Nanobody variants against bacterial ribosomal protein uS10

Our target is uS10, a protein of the small subunit of the bacterial ribosome, with this sequence: MAKQKIRIRLKAYDHKILDQSAEKIVDTAKRSGANVSGPIPLPTEKAVYTILRAVHKYKDSREQFEMRTHKRLIDILNPTPQTVDALMRLDLPSGVDIEIKL

The binder is a nanobody, and it starts out as: EVQLVESGGGLVQPGGSLRLSCAASGFIFSLAWMSWVRQAPGKGLEWIGRITTSGSADYNPSLQSLVTISRDNSKNTLYLQMNSLRAEDTATYYCAREKYIYPHELDYWGQGTTVTVSS

Modelled complex:
Amino acid sequence: MAKQKIRIRLKAYDHKILDQSAEKIVDTAKRSGANVSGPIPLPTEKAVYTILRAVHKYKDSREQFEMRTHKRLIDILNPTPQTVDALMRLDLPSGVDIEIKL
Amino acid sequence: EVQLVESGGGLVQPGGSLRLSCAASGFIFSLAWMSWVRQAPGKGLEWIGRITTSGSADYNPSLQSLVTISRDNSKNTLYLQMNSLRAEDTATYYCAREKYIYPHELDYWGQGTTVTVSS
Repeated sequence: MAKQKIRIRLKAYDHKILDQSAEKIVDTAKRSGANVSGPIPLPTEKAVYTILRAVHKYKDSREQFEMRTHKRLIDILNPTPQTVDALMRLDLPSGVDIEIKL
Repeated sequence: EVQLVESGGGLVQPGGSLRLSCAASGFIFSLAWMSWVRQAPGKGLEWIGRITTSGSADYNPSLQSLVTISRDNSKNTLYLQMNSLRAEDTATYYCAREKYIYPHELDYWGQGTTVTVSS
């Protein structure tokens, strides 16, 4: 019998909402009887944007903005149909991007 | 690789019934929420309904009286039963898998099967 795993990667700019969402997912999966590994923090992704200011029409006027994407990893081991139904009904705040890998 | 293959389409007279099938492979079917969607010629996509892992179904209210969604997890097969068909039910019918945790987002689609309702 193959052992089954649901791998969930959470991403958000707001680490507080990210951790709240991760906690809800973990609690929900555990209450359904599944074993859970995580949430594990993954390396923060940084993107630096340079914006040329048009106010004076000179290229030497620049601003840099830093966007940090915080990431968490959750593995749900041996999930059941009840686990999936509970996760699908979960109400998570906007601003969290979720990738699922099986 | 995820594959969804619809079958059972064809020509049917008004008032008739038809059952469509969707054979699934490449994922654990029993752990997936599945949807049916249709597209009439020249029209946009219309969501028909979905079925949960436990076999509970939710339907588009405008189609609820005409359709029944079921699944057979032992055969990895999703079904759509349609009754009292009318010409406006002519469409290509797709089965699709719902993205985990984000219901109403469909991440994999079949090629579709065509149903024509005509005298």

The site on the target includes Ile25, Pro81, Val84, Asp85, Leu87, Met88 and Arg89 in helices, and Ile6, Ile8, Ile98 and Ile100 in strands. Loops supply Leu90 through Ser94, Val96 and Leu102. Numbering runs sequentially along each chain, without an antibody scheme. Every structure and every shift in binding here is computed, and none has been checked by experiment.

We begin in the binder's CDR3 with p.Ile101Val. The starting design has no reliable placement on the target, so we cannot say what the isoleucine touches. Computed binding stays about level. The valine variant is just as hard to place, and we keep the starting design.

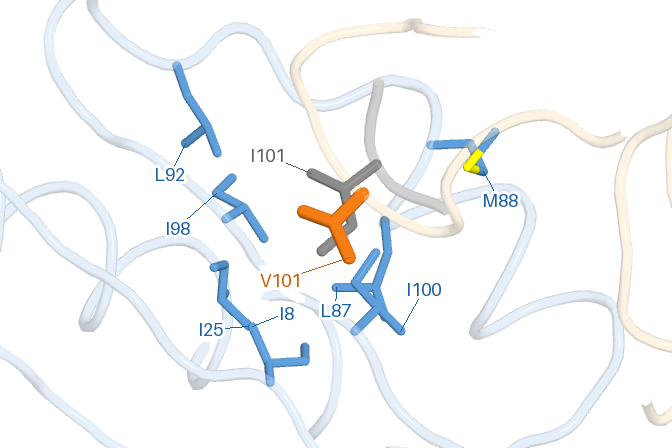
The site of p.Ile101Val, with the old side chain gray, the new one orange, and target residues including Ile25, Leu92 and Ile98 blue. These views use one predicted model apiece and draw its polar contacts as dashes; the text counts only contacts that most of the models share.

In CDR2, p.Thr53Arg puts a long, charged side chain in place of a small polar one whose partners are unknown. This variant comes out behind in the prediction and is dropped. Without a trustworthy pose, the contacts cannot tell us why.

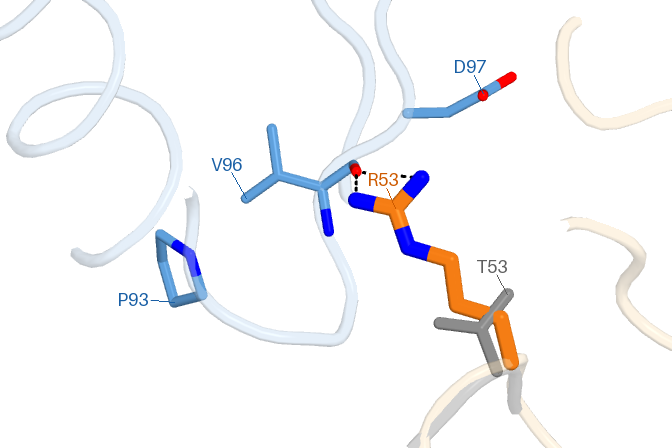
The mutation p.Thr53Arg near target Pro93, Val96 and Asp97, with the old binder laid onto the new pose.

Back in CDR3, p.Tyr100Gln exchanges an aromatic ring, also of uncertain position, for an amide. The calculation disfavors it, so the tyrosine stays. The glutamine cannot be located either, and we can only suspect that the ring offers useful surface.

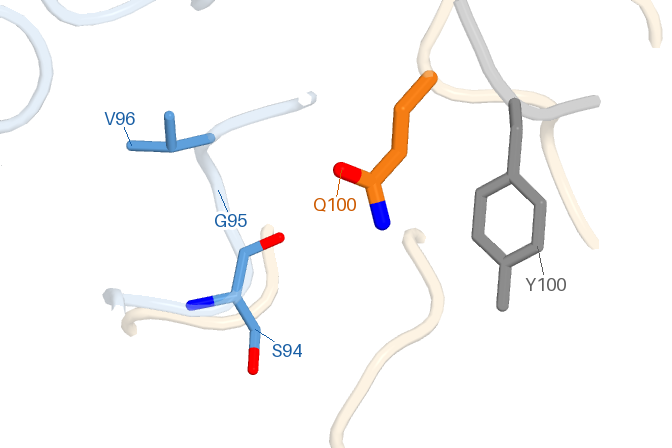
The mutation p.Tyr100Gln near target Ser94, Gly95 and Val96, with the old binder overlaid on the new pose.

Next, p.Ile101Tyr replaces the unplaced isoleucine with a ring. Predicted binding is essentially unchanged, and the start remains the best design so far. The tyrosine does have a modelled position, against target Leu90, Leu92 and Ile98, with a hydrogen bond to the backbone of Leu92. Plausible contacts alone, then, do not guarantee a gain.

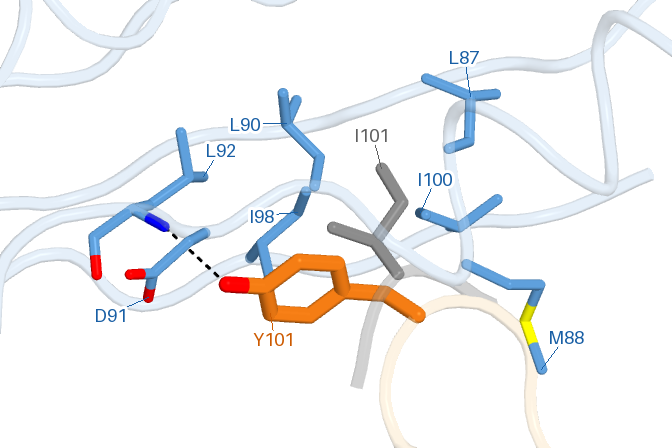
A view of p.Ile101Tyr among target residues including Leu90, Leu92 and Ile98.

With p.Arg97Val, the base of CDR3 loses a positive charge that has no assignable partner. The prediction is about even. No dependable pose emerges for the valine, and the arginine is retained.

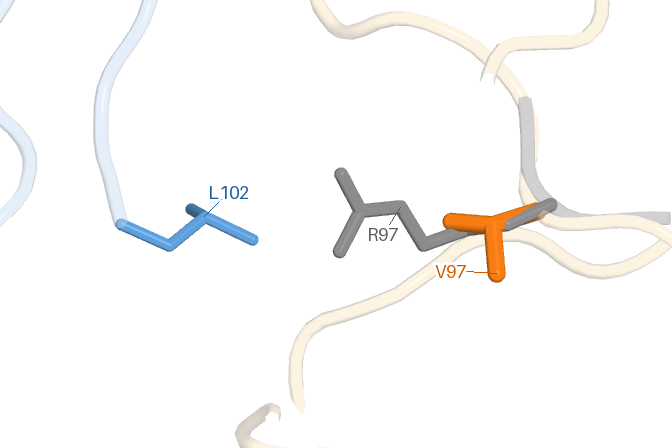
The mutation p.Arg97Val, shown with target Leu102.

The mutation p.Ser54Ala removes a hydroxyl from CDR2, where the serine's contacts are likewise undefined. Computed binding holds steady. The complex remains too uncertain to interpret, and we stay with the starting sequence.

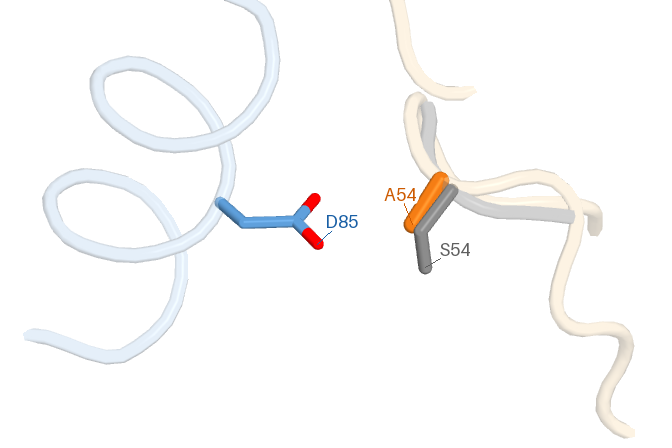
The mutation p.Ser54Ala, shown with target Asp85.

Now consider p.Tyr102Arg in CDR3, replacing a tyrosine whose surroundings we cannot specify. The modelled interface improves, and this becomes the best design so far. The arginine hydrogen-bonds to the backbone of target Leu92, Pro93 and Val96 and rests against Ile98. Its guanidinium group carries several hydrogen-bond donors, which probably suit the exposed carbonyl oxygens of this loop.

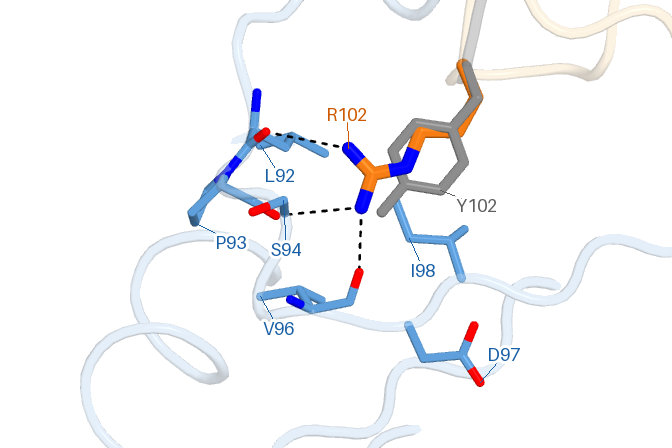
A view of p.Tyr102Arg with target residues including Leu92, Pro93, Val96 and Ile98.

On that background, p.Ile28Gln alters a CDR1 residue that lies against target Gln4. The calculation has no real preference, so the isoleucine stays. The glutamine keeps the contact and adds a hydrogen bond to Gln4, which may merely replace bonds that both amides would make with water.

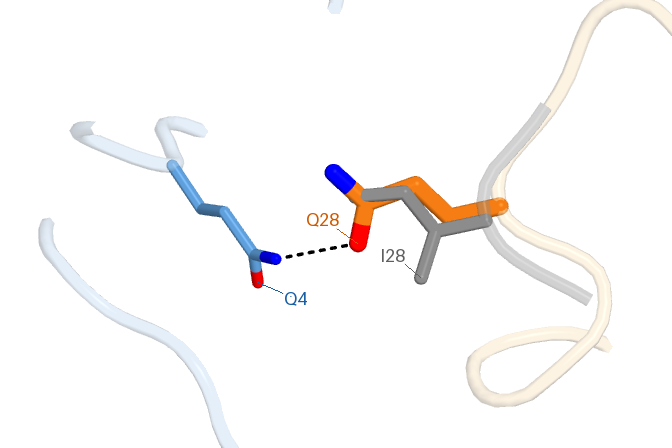
The mutation p.Ile28Gln beside target Gln4.

In p.Ile101Met, a branched side chain touching target Ile8 and Ile100 gives way to a longer, flexible one. Computed binding goes up sharply, and Met101 joins Arg102 in the best design so far. The methionine lies among target Ile8, Ile25, Leu90, Leu92 and Ile98, and its backbone hydrogen-bonds to that of Leu92. Elsewhere, CDR1 picks up target Pro79 and Leu102 while leaving Thr80 and Pro81, and binder Pro103 leaves target Met88. Methionine plausibly fits this hydrophobic hollow in a way that short valine and rigid tyrosine cannot, although those two were tried without the binder's Arg102.

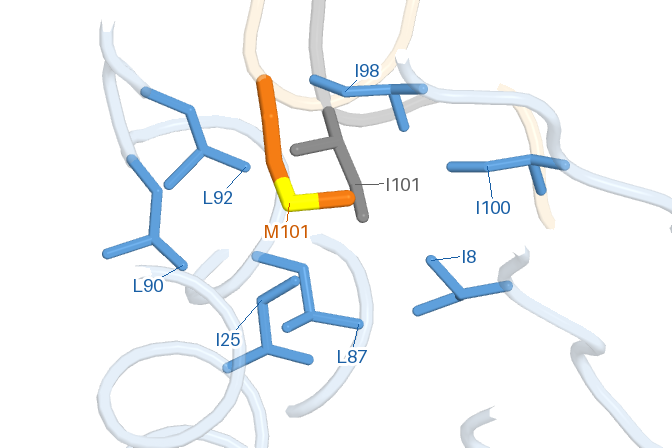
A view of p.Ile101Met among target residues including Ile8, Ile25, Leu90, Leu92 and Ile98.

Further along CDR3, p.Pro103Ala replaces a proline that sits against target Asp91. The result is expected to be a weaker binder and is set aside. The alanine still meets Asp91 and even hydrogen-bonds to it through its backbone, but binder Tyr100 loses target Leu87 and CDR1 loses some packing. Proline's rigidity may help hold the loop in shape.

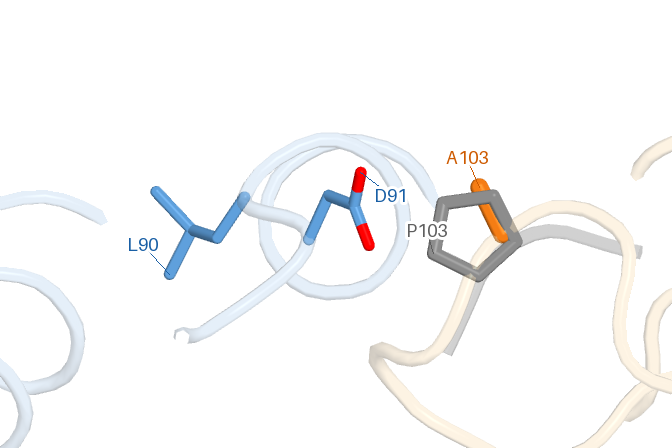
The mutation p.Pro103Ala with target Leu90 and Asp91.

The trial of p.Tyr100Ala concerns a ring that now contacts target Ile6, Val84, Leu87, Met88, Ile100 and Leu102. The modelled interface deteriorates badly, and the mutation is not kept. Of those partners, alanine reaches only Met88 and Ile100. It probably leaves a broad hydrophobic patch uncovered, a reading consistent with the earlier glutamine result.

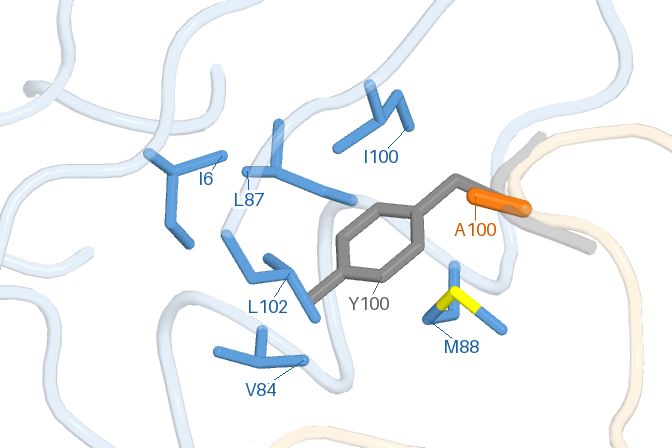
A view of p.Tyr100Ala with target Ile6, Val84, Leu87, Met88, Ile100 and Leu102.

At the same position, p.Tyr100Trp substitutes an indole for the tyrosine ring on that patch. It comes out ahead in the prediction, so the best design so far now carries Trp100, Met101 and Arg102. Tryptophan touches the same target residues as tyrosine, and its larger surface likely covers them more fully. Meanwhile, the backbone of binder Ser54 gains a hydrogen bond to target Asp85, and CDR1 gives up some contacts.

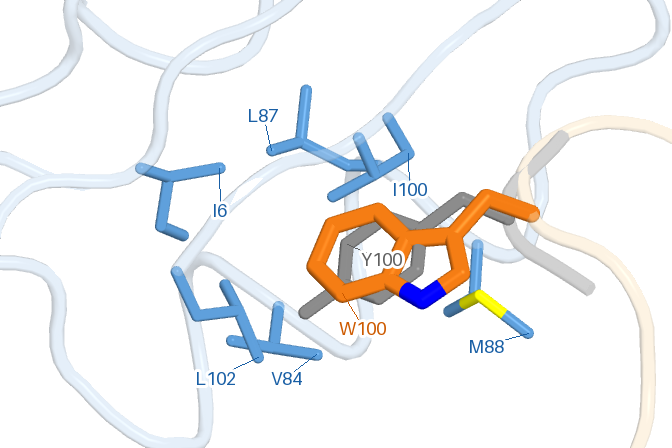
A view of p.Tyr100Trp with target Ile6, Val84, Leu87, Met88, Ile100 and Leu102.

With p.Arg102Tyr, the starting residue returns in place of the arginine bonded to the backbone of target Leu92, Pro93 and Val96. Computed binding goes down steeply, so we keep arginine. The tyrosine only grazes target Ile98 and makes none of those hydrogen bonds, which is the likely cost.

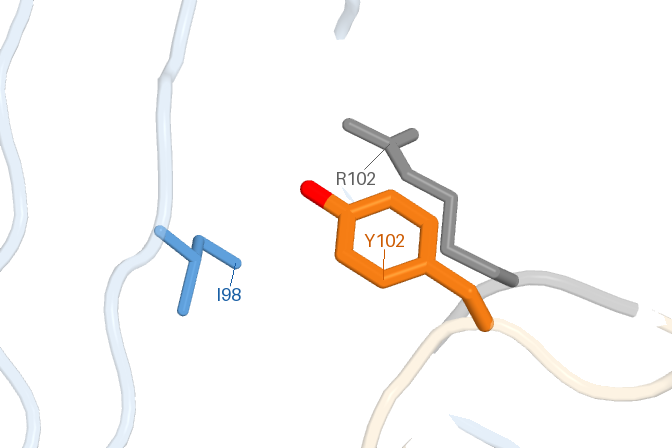
The mutation p.Arg102Tyr near target Ile98, with the old binder superimposed on the new pose.

Then p.Arg102Gly removes that same loop-bonded side chain altogether. This variant is strongly disfavored by the calculation and is discarded. Glycine just brushes target Leu90, and the binder's neighboring Met101 loses its packing with target Leu90 and Leu92 as well as its backbone hydrogen bond. This suggests that arginine also steadies its neighbor, though glycine's flexibility may contribute to the loss.

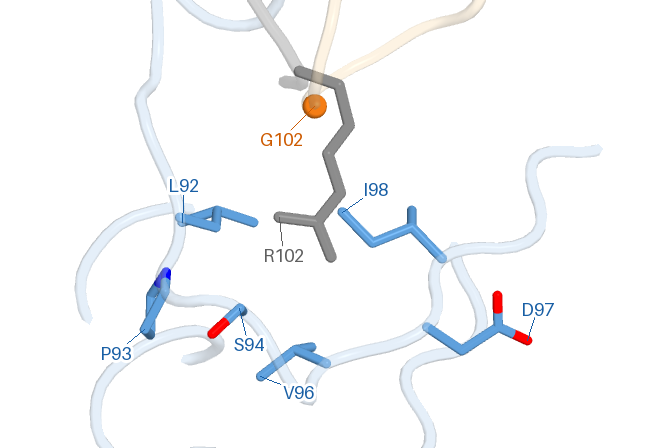
A view of p.Arg102Gly with target residues including Leu92, Pro93 and Val96.

The mutation p.Arg102Leu offers a hydrophobic side chain where arginine donates hydrogen bonds to the target loop. It falls far behind in the prediction, and again arginine stays. Leucine settles against target Arg89, Leu90 and Asp91, with a hydrogen bond between its backbone and that of Leu90. However, binder Met101 loses its bond to target Leu92, and binder Pro103 loses target Asp91. The new contacts apparently cannot replace arginine's polar hold on the loop.

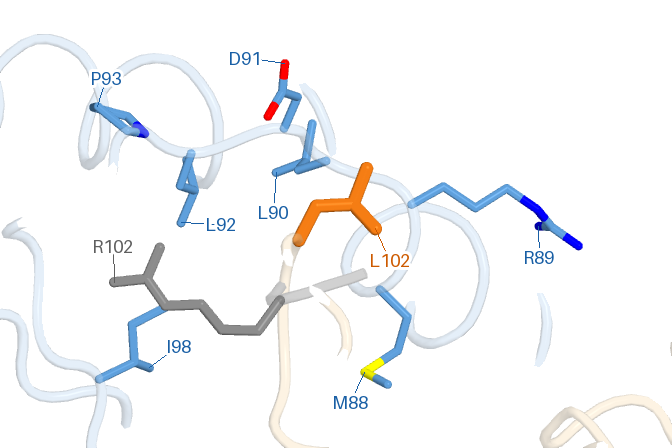
A view of p.Arg102Leu with target residues including Arg89, Leu90, Asp91 and Leu92.

In CDR2, p.Ser54Arg changes a serine that hydrogen-bonds to target Asp85 through both backbone and side chain. Predicted binding is about the same, and the serine is retained. The arginine forms a salt bridge with Asp85 and leans on target Pro81 and Gln82, perhaps an even trade for the serine's bonds.

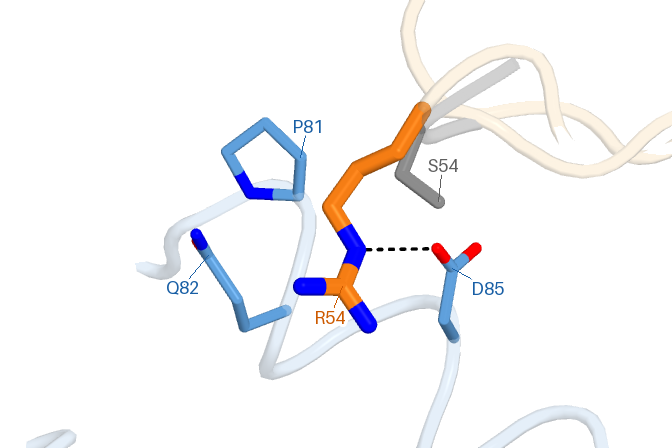
The mutation p.Ser54Arg with target Pro81, Gln82 and Asp85.

The best design overall is p.Tyr100Trp/p.Ile101Met/p.Tyr102Arg. It is expected to be a much stronger binder than the start, and its interface is modelled with moderate confidence. Its sequence is: EVQLVESGGGLVQPGGSLRLSCAASGFIFSLAWMSWVRQAPGKGLEWIGRITTSGSADYNPSLQSLVTISRDNSKNTLYLQMNSLRAEDTATYYCAREKWMRPHELDYWGQGTTVTVSS

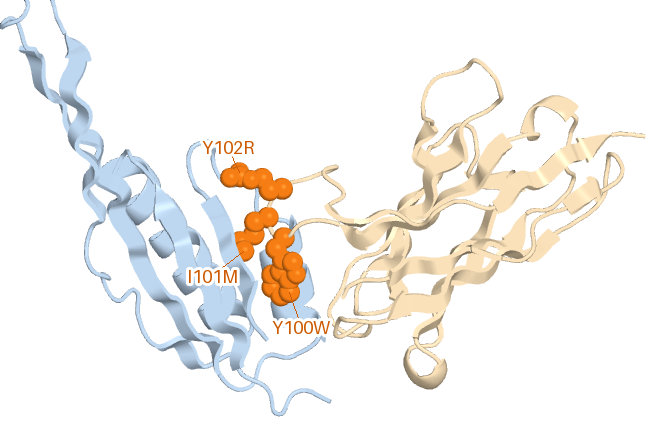
The whole final complex, with the target pale blue, the binder pale orange, and the side chains that differ from the start as orange spheres.

So what does this target want from a binder? The predictions favor an interface carried by CDR3. At binder position 100 they prefer a large aromatic side chain, with tryptophan the best of those tried, over the patch around target Val84, Leu87 and Met88. At 101 they prefer flexible, hydrophobic methionine, reaching toward target Ile25, Leu92 and Ile98. At 102 they prefer arginine, bonding to the backbone of target Leu92, Pro93 and Val96, and at 103 proline beside target Asp91.

Around that core, binder Trp33, Thr53 and Ser54 hydrogen-bond to target Asp85 in the model, while binder Ile28 and Leu31 touch target Leu102, though Trp33 and Leu31 were never varied. The calculations argue against alanine or glutamine at binder position 100, tyrosine, glycine or leucine at 102, alanine at 103 and, in the starting design, arginine at 53. New polar contacts from positions 28 and 54 bring no clear predicted gain. What the predictions reward is covering the target's hydrophobic surface while satisfying the backbone of the loop beside it.